# Side-chain swaps in a minibinder against a DUF3347 domain-containing protein

The binder covers a surface built mostly from loops near the C-terminus of the target, a DUF3347 domain-containing protein from Bacteroidota. The binder is a helical protein of 94 residues. All structures and outcomes described here are computed predictions, and none is an experimental measurement.

Target sequence: MKKTLLFAAAMLLGSVAFAQNTDVLVKNYISVKNALVLSDDKAVAQAATVLQKSIADDKELAKNTALTKAVNKMTDAKNLEKQRASFYEVSTLIWKLVKDADKVSQPVYYQYCPMADGYWMSTEKNIENPYYGASMLKCGRVVETKE

Starting binder sequence: DEEEEEELRKIFEAAMMFAKAMKRQKPKMSREEQEEIVRQFIESQMEEAERRGLLSRRVRRVLRRIRRLLLRAVREDEDPEELVRRLRRRVLGR

Predicted complex (target, then binder):
């Protein structure tokens, strides 16, 4: 009974912490996406730095070497084109984490634009394309949903 | 006027970029997907011009002509860049 209680409590605490980490990760990712939608390379750099710091400050996320490297590449990008190229890899790596999460606080929509051949996430079903911004704002479709 | 001419220049710049991307990505899309993306592109351009207060009768007409040419390029397997470039010359002189 004591061992079963401790095991159950540890699982509950781990689940809550993982859900909170995922929600913060998605929130900071969405800030980058929204800056890309606006084609604002300075806002992208600022949002990417916040995302980078939140990953580095999280004990579990900091262990994800691939995600850390992808986000570092995005923060080092010197223009919007390179920011968008790096954003693709960041998107696929974070989506993998979102899919594996037990729970998210709100639906996360995985979206795809064949013109960009690129994926991204949004917390809204409506399409605001981060690879093209205003040029093709509505290019895309929801291809998977995490609820 | 000068604002309208600048809006048309931005529209043709976007249309040329779209046409180039369309050619590059064509093997990854069905005809139906290509037609839908053309419609979405034109809708986006109309919304942006409207947001800027520049969706005049002339701008709307040019966007409809670009839509027609891009849809024709999909349906007739024509070069969308050349069709848009030709229209740009007629509308802007270069």
């Amino acid at each position: 009974m004591k061992k079963t209680l401790l095991f159950a409590a540890a699982m509950l605490l781990g689940s809550v912490a993982f859900a909170q980490n995922t929600d913060v990760l998605v929130k900071n990712y969405i800030s980058v996406k929204n800056a890309l939608v606006l084609s604002d390379d300075k806002a992208v750099a600022q949002a990417a730095t916040v995302l980078q710091k939140s990953i580095a400050d999280d004990k579990e996320l900091a262990k994800n070497t691939a995600l850390t490297k992808a986000v570092n590449k995005m923060t080092d990008a010197k223009n919007l084109e390179k920011q968008r190229a790096s954003f693709y890899e960041v998107s696929t790596l974070i989506w993998k984490l979102v899919k594996d999460a037990d729970k998210v606080s709100q639906p996360v929509y995985y979206q795809y634009c064949p013109m960009a051949d690129g994926y991204w996430m949004s917390t809204e079903k409506n399409i605001e394309n981060p690879y093209y911004g205003a040029s093709m704002l509505k290019c895309g479709r929801v291809v998977e949903t995490k609820e | 006027d000068e604002e309208e001419e600048e809006e048309l220049r931005k529209i043709f710049e976007a249309a040329m970029m779209f046409a180039k991307a369309m050619k590059r990505q064509k093997p990854k899309m069905s005809r139906e997907e290509q037609e839908e993306i053309v419609r979405q592109f034109i809708e986006s351009q109309m919304e942006e011009a409207e947001r800027r207060g520049l969706l005049s009768r002339r701008v709307r007409r040019v966007l409809r002509r670009i839509r027609r040419l891009l849809l024709r390029a999909v349906r007739e397997d024509e070069d969308p860049e050349e069709l848009v470039r030709r229209l740009r010359r007629r509308v802007l002189g270069r």

At the start, binder Phe18, Met22, Gln25, Met29 and Ile37 surround target Met115, while the binder's second helix runs along target Ala134 to Cys139. Each mutant is built from, and compared with, the best design so far, called the incumbent. Swaps always refer to binder positions.

## 1. Position 45

Glutamine 45 to threonine is predicted to be tolerated, and the incumbent stays. The glutamine, in helix 2, only grazes target Ser135, and the shorter threonine makes no lasting contact. So faint an interaction appears dispensable here.

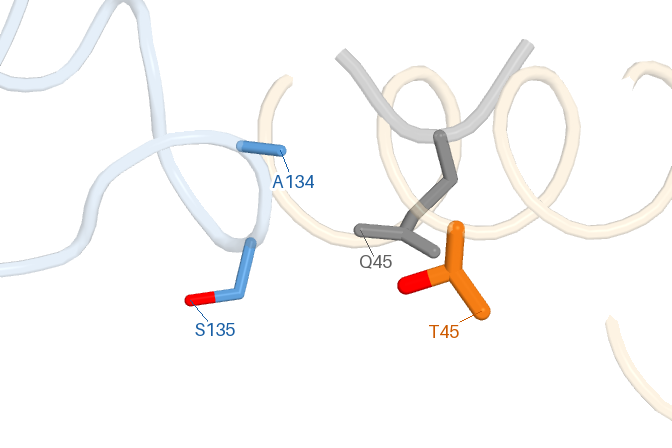
Glutamine 45 to threonine beside target Ala134 and Ser135, with the old side chain gray, the new one orange and target residues blue. Here and below, any dashes link polar atoms that lie close in one sampled model; a bond that most other predictions lack is treated as absent in the text.

## 2. Position 43

Glutamate 43 to tyrosine ranks worse and is dropped. The glutamate, also in helix 2, lightly touches target Lys138. The mutant has no reliable modelled pose, so any explanation is tentative, but a neutral ring may suit the nearby positive charge less well than an acid.

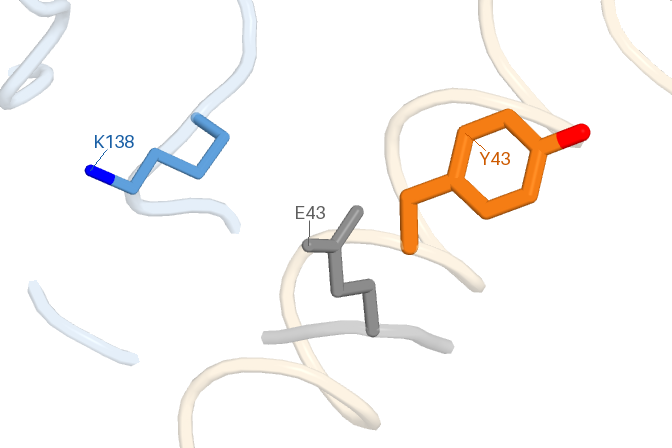
Glutamate 43 to tyrosine, with target Lys138.

## 3. Position 43

With glutamate 43 to aspartate, predicted affinity is about the same, and the incumbent stands. Aspartate keeps the negative charge, which may explain why it fares better than tyrosine. Its pose is also uncertain, so contact with target Lys138 cannot be confirmed.

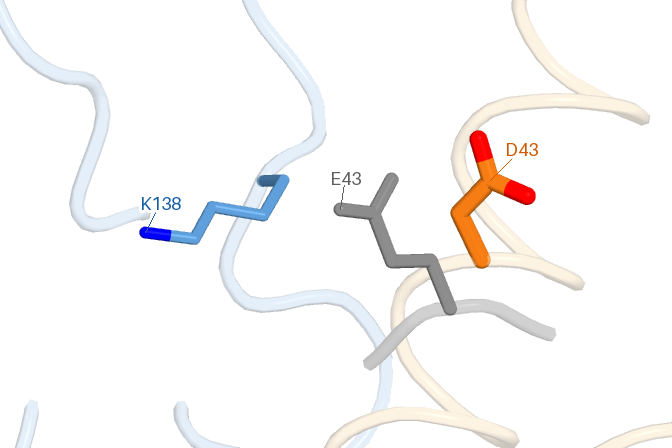
Glutamate 43 to aspartate, with target Lys138.

## 4. Positions 28, 41, 43 and 48

Lysine 28 to glutamine, phenylalanine 41 to leucine, glutamate 43 to lysine and glutamate 48 to leucine are together predicted to weaken binding, and are discarded. In the incumbent, binder Lys28 forms a salt bridge with target Asp117, while binder Phe41 and Glu48 rest on target Met136 and Ala134, respectively. The mutant cannot be placed confidently. Losing the bridge or putting a positive charge near target Lys138 could hurt, but neither effect is isolated.

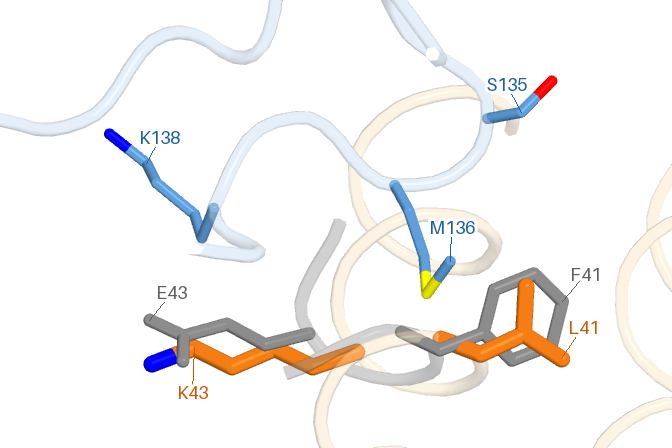
Phenylalanine 41 to leucine and glutamate 43 to lysine, with target Ser135, Met136 and Lys138.

## 5. Position 22

Methionine 22 to tyrosine is predicted to strengthen binding greatly, and the mutant becomes the incumbent. Both side chains pack against target Met115 from helix 1, but an aromatic ring offers a broad, rigid face that often pairs well with methionine sulfur. Contacts also appear elsewhere: binder Met17 meets target Tyr132, and binder Gln40 packs against target Cys139 and hydrogen-bonds to the backbone of target Gly140. The ring may therefore improve how the whole binder sits.

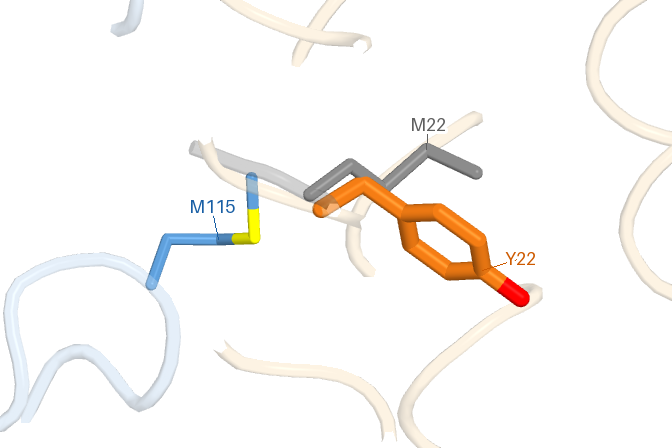
Methionine 22 to tyrosine, with target Met115.

## 6. Position 89

Arginine 89 to glutamate leaves the ranking essentially unchanged and is not adopted. Neither side chain makes steady contact with the target from helix 4, which probably explains why even a charge reversal matters so little.

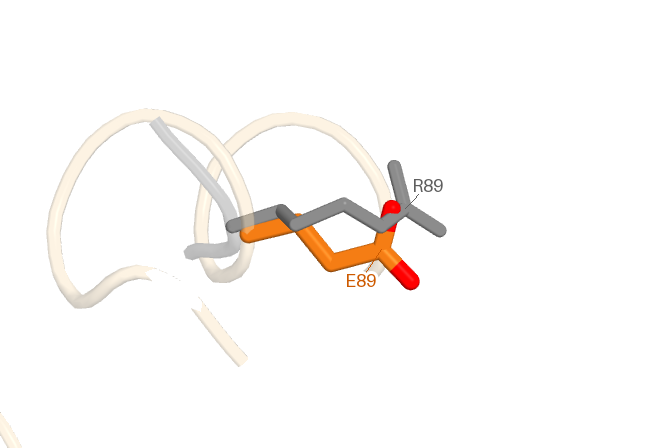
Arginine 89 to glutamate, with no target residue near enough to draw.

## 7. Positions 21, 25, 47 and 48

The combination of alanine 21 to leucine, glutamine 25 to methionine, glutamate 47 to phenylalanine and glutamate 48 to tyrosine is predicted to be severely damaging. The incumbent remains. Its Ala21 skims target Met115 and Tyr132, Gln25 packs against target Met115, Glu47 forms a salt bridge with target Lys138, and Glu48 lies on target Ala134. The mutant yields no dependable pose. Added bulk could crowd the interface, although no single swap can be blamed.

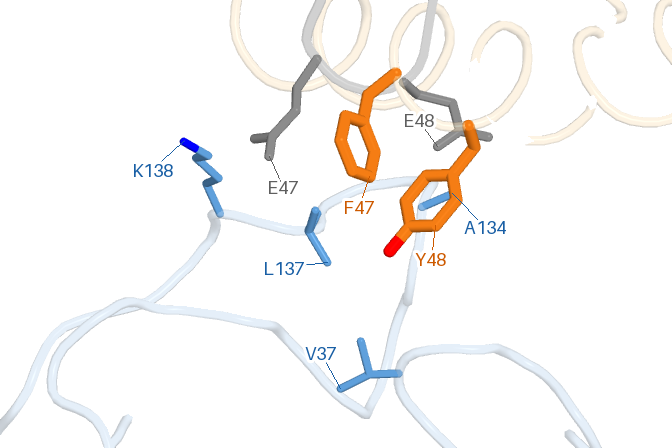
Glutamate 48 to tyrosine and glutamate 47 to phenylalanine, with target Val37, Ala134, Leu137 and Lys138.

## 8. Position 37

Isoleucine 37 to alanine is predicted to be advantageous and is carried forward. The isoleucine packs against target Pro114 and Met115, whereas alanine touches only Met115. Binder Glu33 now reaches target Pro114, and binder Glu48 loses its packing on target Ala134. A smaller side chain plausibly lets helix 2 settle more comfortably against this loop.

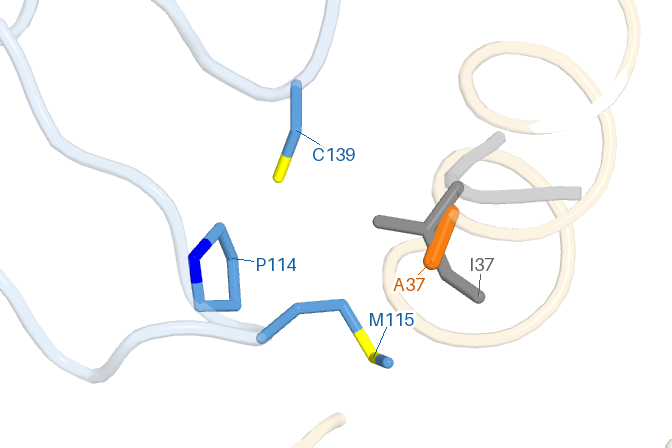
Isoleucine 37 to alanine, with target Pro114, Met115 and Cys139.

## 9. Position 25

Predicted affinity is lower with glutamine 25 to lysine, so the swap is rejected. Both residues pack against target Met115, but the glutamine's hydrogen bond to the backbone of target Pro114 disappears. A positive charge may be poorly accommodated beside these nonpolar residues.

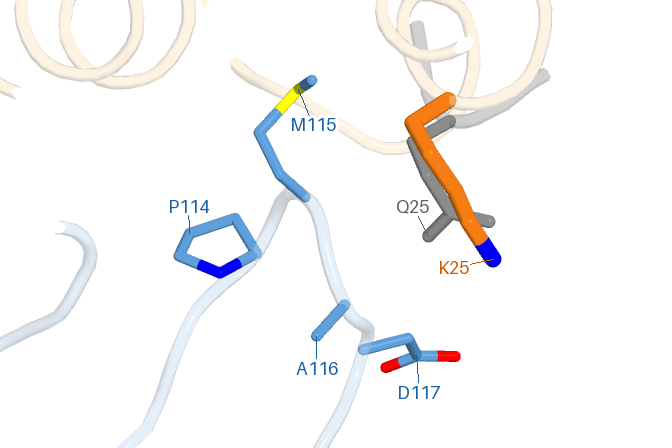
Glutamine 25 to lysine, with target Pro114, Met115, Ala116 and Asp117.

## 10. Positions 10, 17, 25 and 27

A mutant carrying lysine 10 to arginine, methionine 17 to isoleucine, glutamine 25 to asparagine and proline 27 to alanine ranks better and replaces the incumbent. Positions 10 and 27 make no steady target contact before or after. Binder Ile17 packs against target Tyr132 and Ser135, where the methionine by now has no lasting contact. Binder Asn25 keeps the packing on target Met115 and shifts the backbone hydrogen bond from Pro114 to Met115.

Meanwhile, binder Glu33 leaves target Pro114, and binder Phe41 leaves target Met136. The new hydrophobic packing at position 17 may help, but the gain belongs to the four swaps jointly.

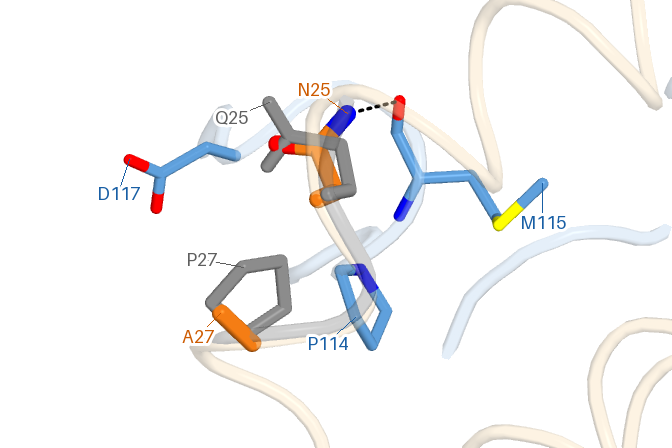
Glutamine 25 to asparagine and proline 27 to alanine, with target Pro114, Met115 and Asp117.

## 11. Positions 37 and 43

Pairing alanine 37 to leucine with glutamate 43 to aspartate ranks far worse, and neither is kept. Leucine touches target Cys139 as well as Met115, while aspartate loses the glutamate's packing on target Lys138. Binder Ala21 and Lys28 gain packing on target Met115 and Asp117, respectively, but binder Gln40 loses its hold on target Lys138, Cys139 and the Gly140 backbone.

Since aspartate alone is tolerated in an earlier background, and trimming position 37 helps, leucine is the likelier cause, perhaps by wedging helix 2 away. This mutant does not separate the two.

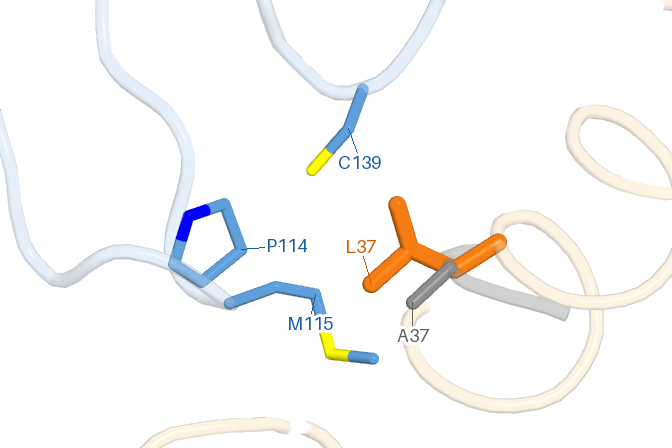
Alanine 37 to leucine, with target Pro114, Met115 and Cys139.

## 12. Position 48

Glutamate 48 to aspartate is predicted to be damaging, and the incumbent holds. Both acids merely brush target Ala134, so the contacts do not explain the loss. Aspartate's poorer helix propensity is one possible cause.

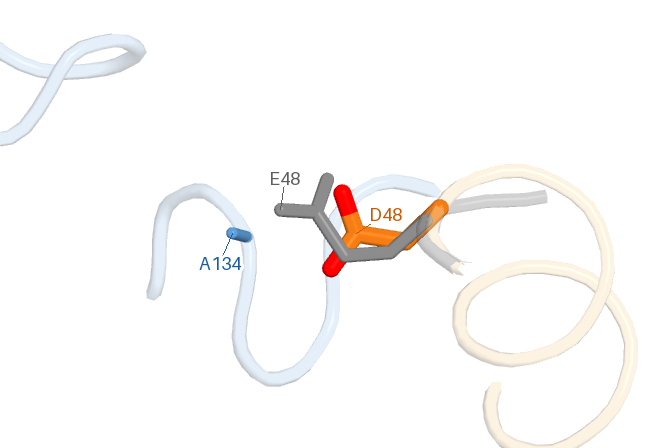
Glutamate 48 to aspartate, with target Ala134.

## 13. Positions 25 and 47

Predicted affinity is higher with asparagine 25 to glutamine plus glutamate 47 to valine, and this mutant becomes the incumbent. The restored glutamine packs against target Met115 without the asparagine's backbone hydrogen bond. Valine gives up the salt bridge to target Lys138 for slight contact with Leu137 and Lys138. Neither polar interaction seems essential, but the contacts do not account for the gain or show which swap supplies it.

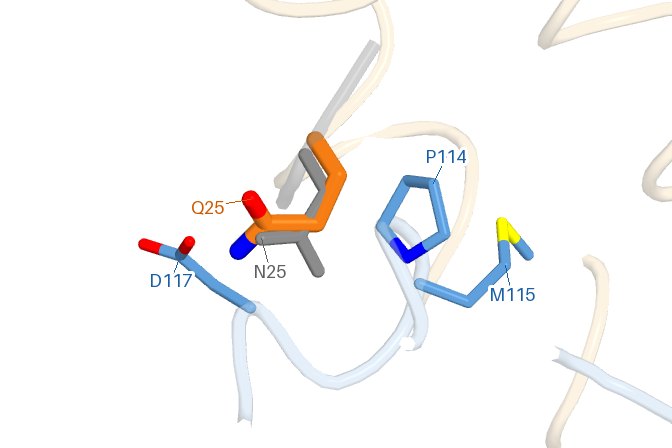
Asparagine 25 to glutamine, with target Pro114, Met115 and Asp117.

## 14. Position 48

Glutamate 48 to alanine ranks level with the incumbent and is set aside. The glutamate's packing on target Ala134 vanishes without evident cost. Alanine favors helices, so the result fits the idea that aspartate's penalty arises within the binder.

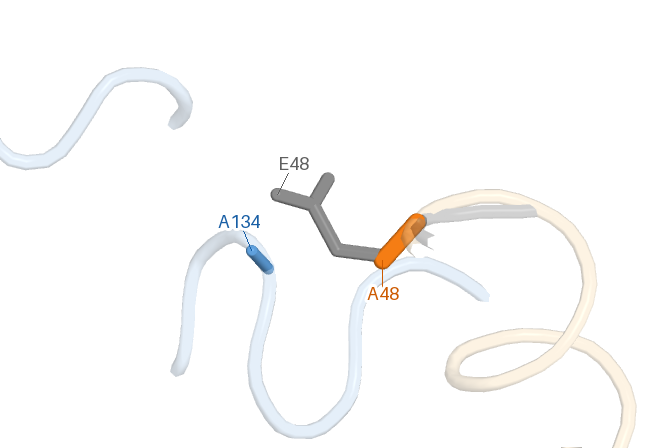
Glutamate 48 to alanine, with target Ala134.

## 15. Positions 25 and 56

Glutamine 25 to methionine with serine 56 to threonine is predicted to be tolerated, leaving the incumbent in place. Methionine keeps the packing on target Met115 and adds contact with Asp117, while binder Lys28 loses its salt bridge to that aspartate. Loop position 56 has no steady target contact in either form. The gain and loss may offset each other, or both may be minor.

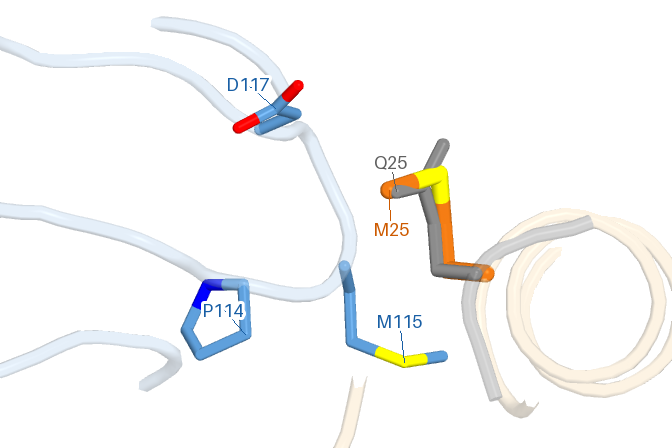
Glutamine 25 to methionine, with target Pro114, Met115 and Asp117.

## The final design

The best design overall is mutant 13, which ranks far better than the start and has a confidently predicted interface. It carries Arg10, Ile17, Tyr22, Ala27, Ala37 and Val47, with position 25 back to glutamine.

Final binder sequence: DEEEEEELRRIFEAAMIFAKAYKRQKAKMSREEQEEAVRQFIESQMVEAERRGLLSRRVRRVLRRIRRLLLRAVREDEDPEELVRRLRRRVLGR

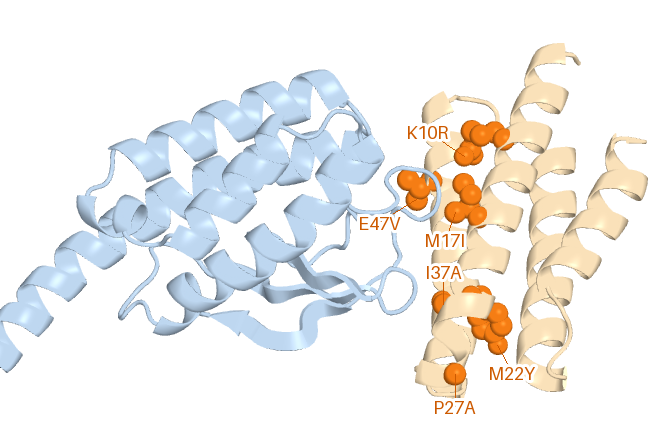
The whole final complex, with the target pale blue, the binder pale orange and side chains that differ from the start as orange spheres.

## What the target wants from a binder

The predictions favor a snug, largely nonpolar enclosure for target Met115, formed by binder Phe18, Tyr22, Gln25, Met29 and Ala37. The clearest preferences are an aromatic ring at position 22 and a small side chain at 37. Position 25 accepts uncharged glutamine, asparagine or methionine in the combinations tried. Hydrophobic packing extends from binder Phe18 to target Met136 and from binder Ile17 to target Tyr132.

Along helix 2, the favored model uses neutral polar side chains to grip exposed target backbone. Binder Gln40 hydrogen-bonds to target Gly140, Ser44 to target Leu137 and Lys138, and Gln45 to target Ser135, although threonine is tolerated at 45 in the starting design. Salt bridges join binder Lys28 to target Asp117 and binder Glu33 to target Arg141, but neither is tested alone. Position 43 appears to suit an acid near target Lys138, and position 48 accepts glutamate or alanine.

The predictions argue against bulk at position 37, lysine at 25, tyrosine at 43, aspartate at 48, and adding several large hydrophobic side chains around the interface at once.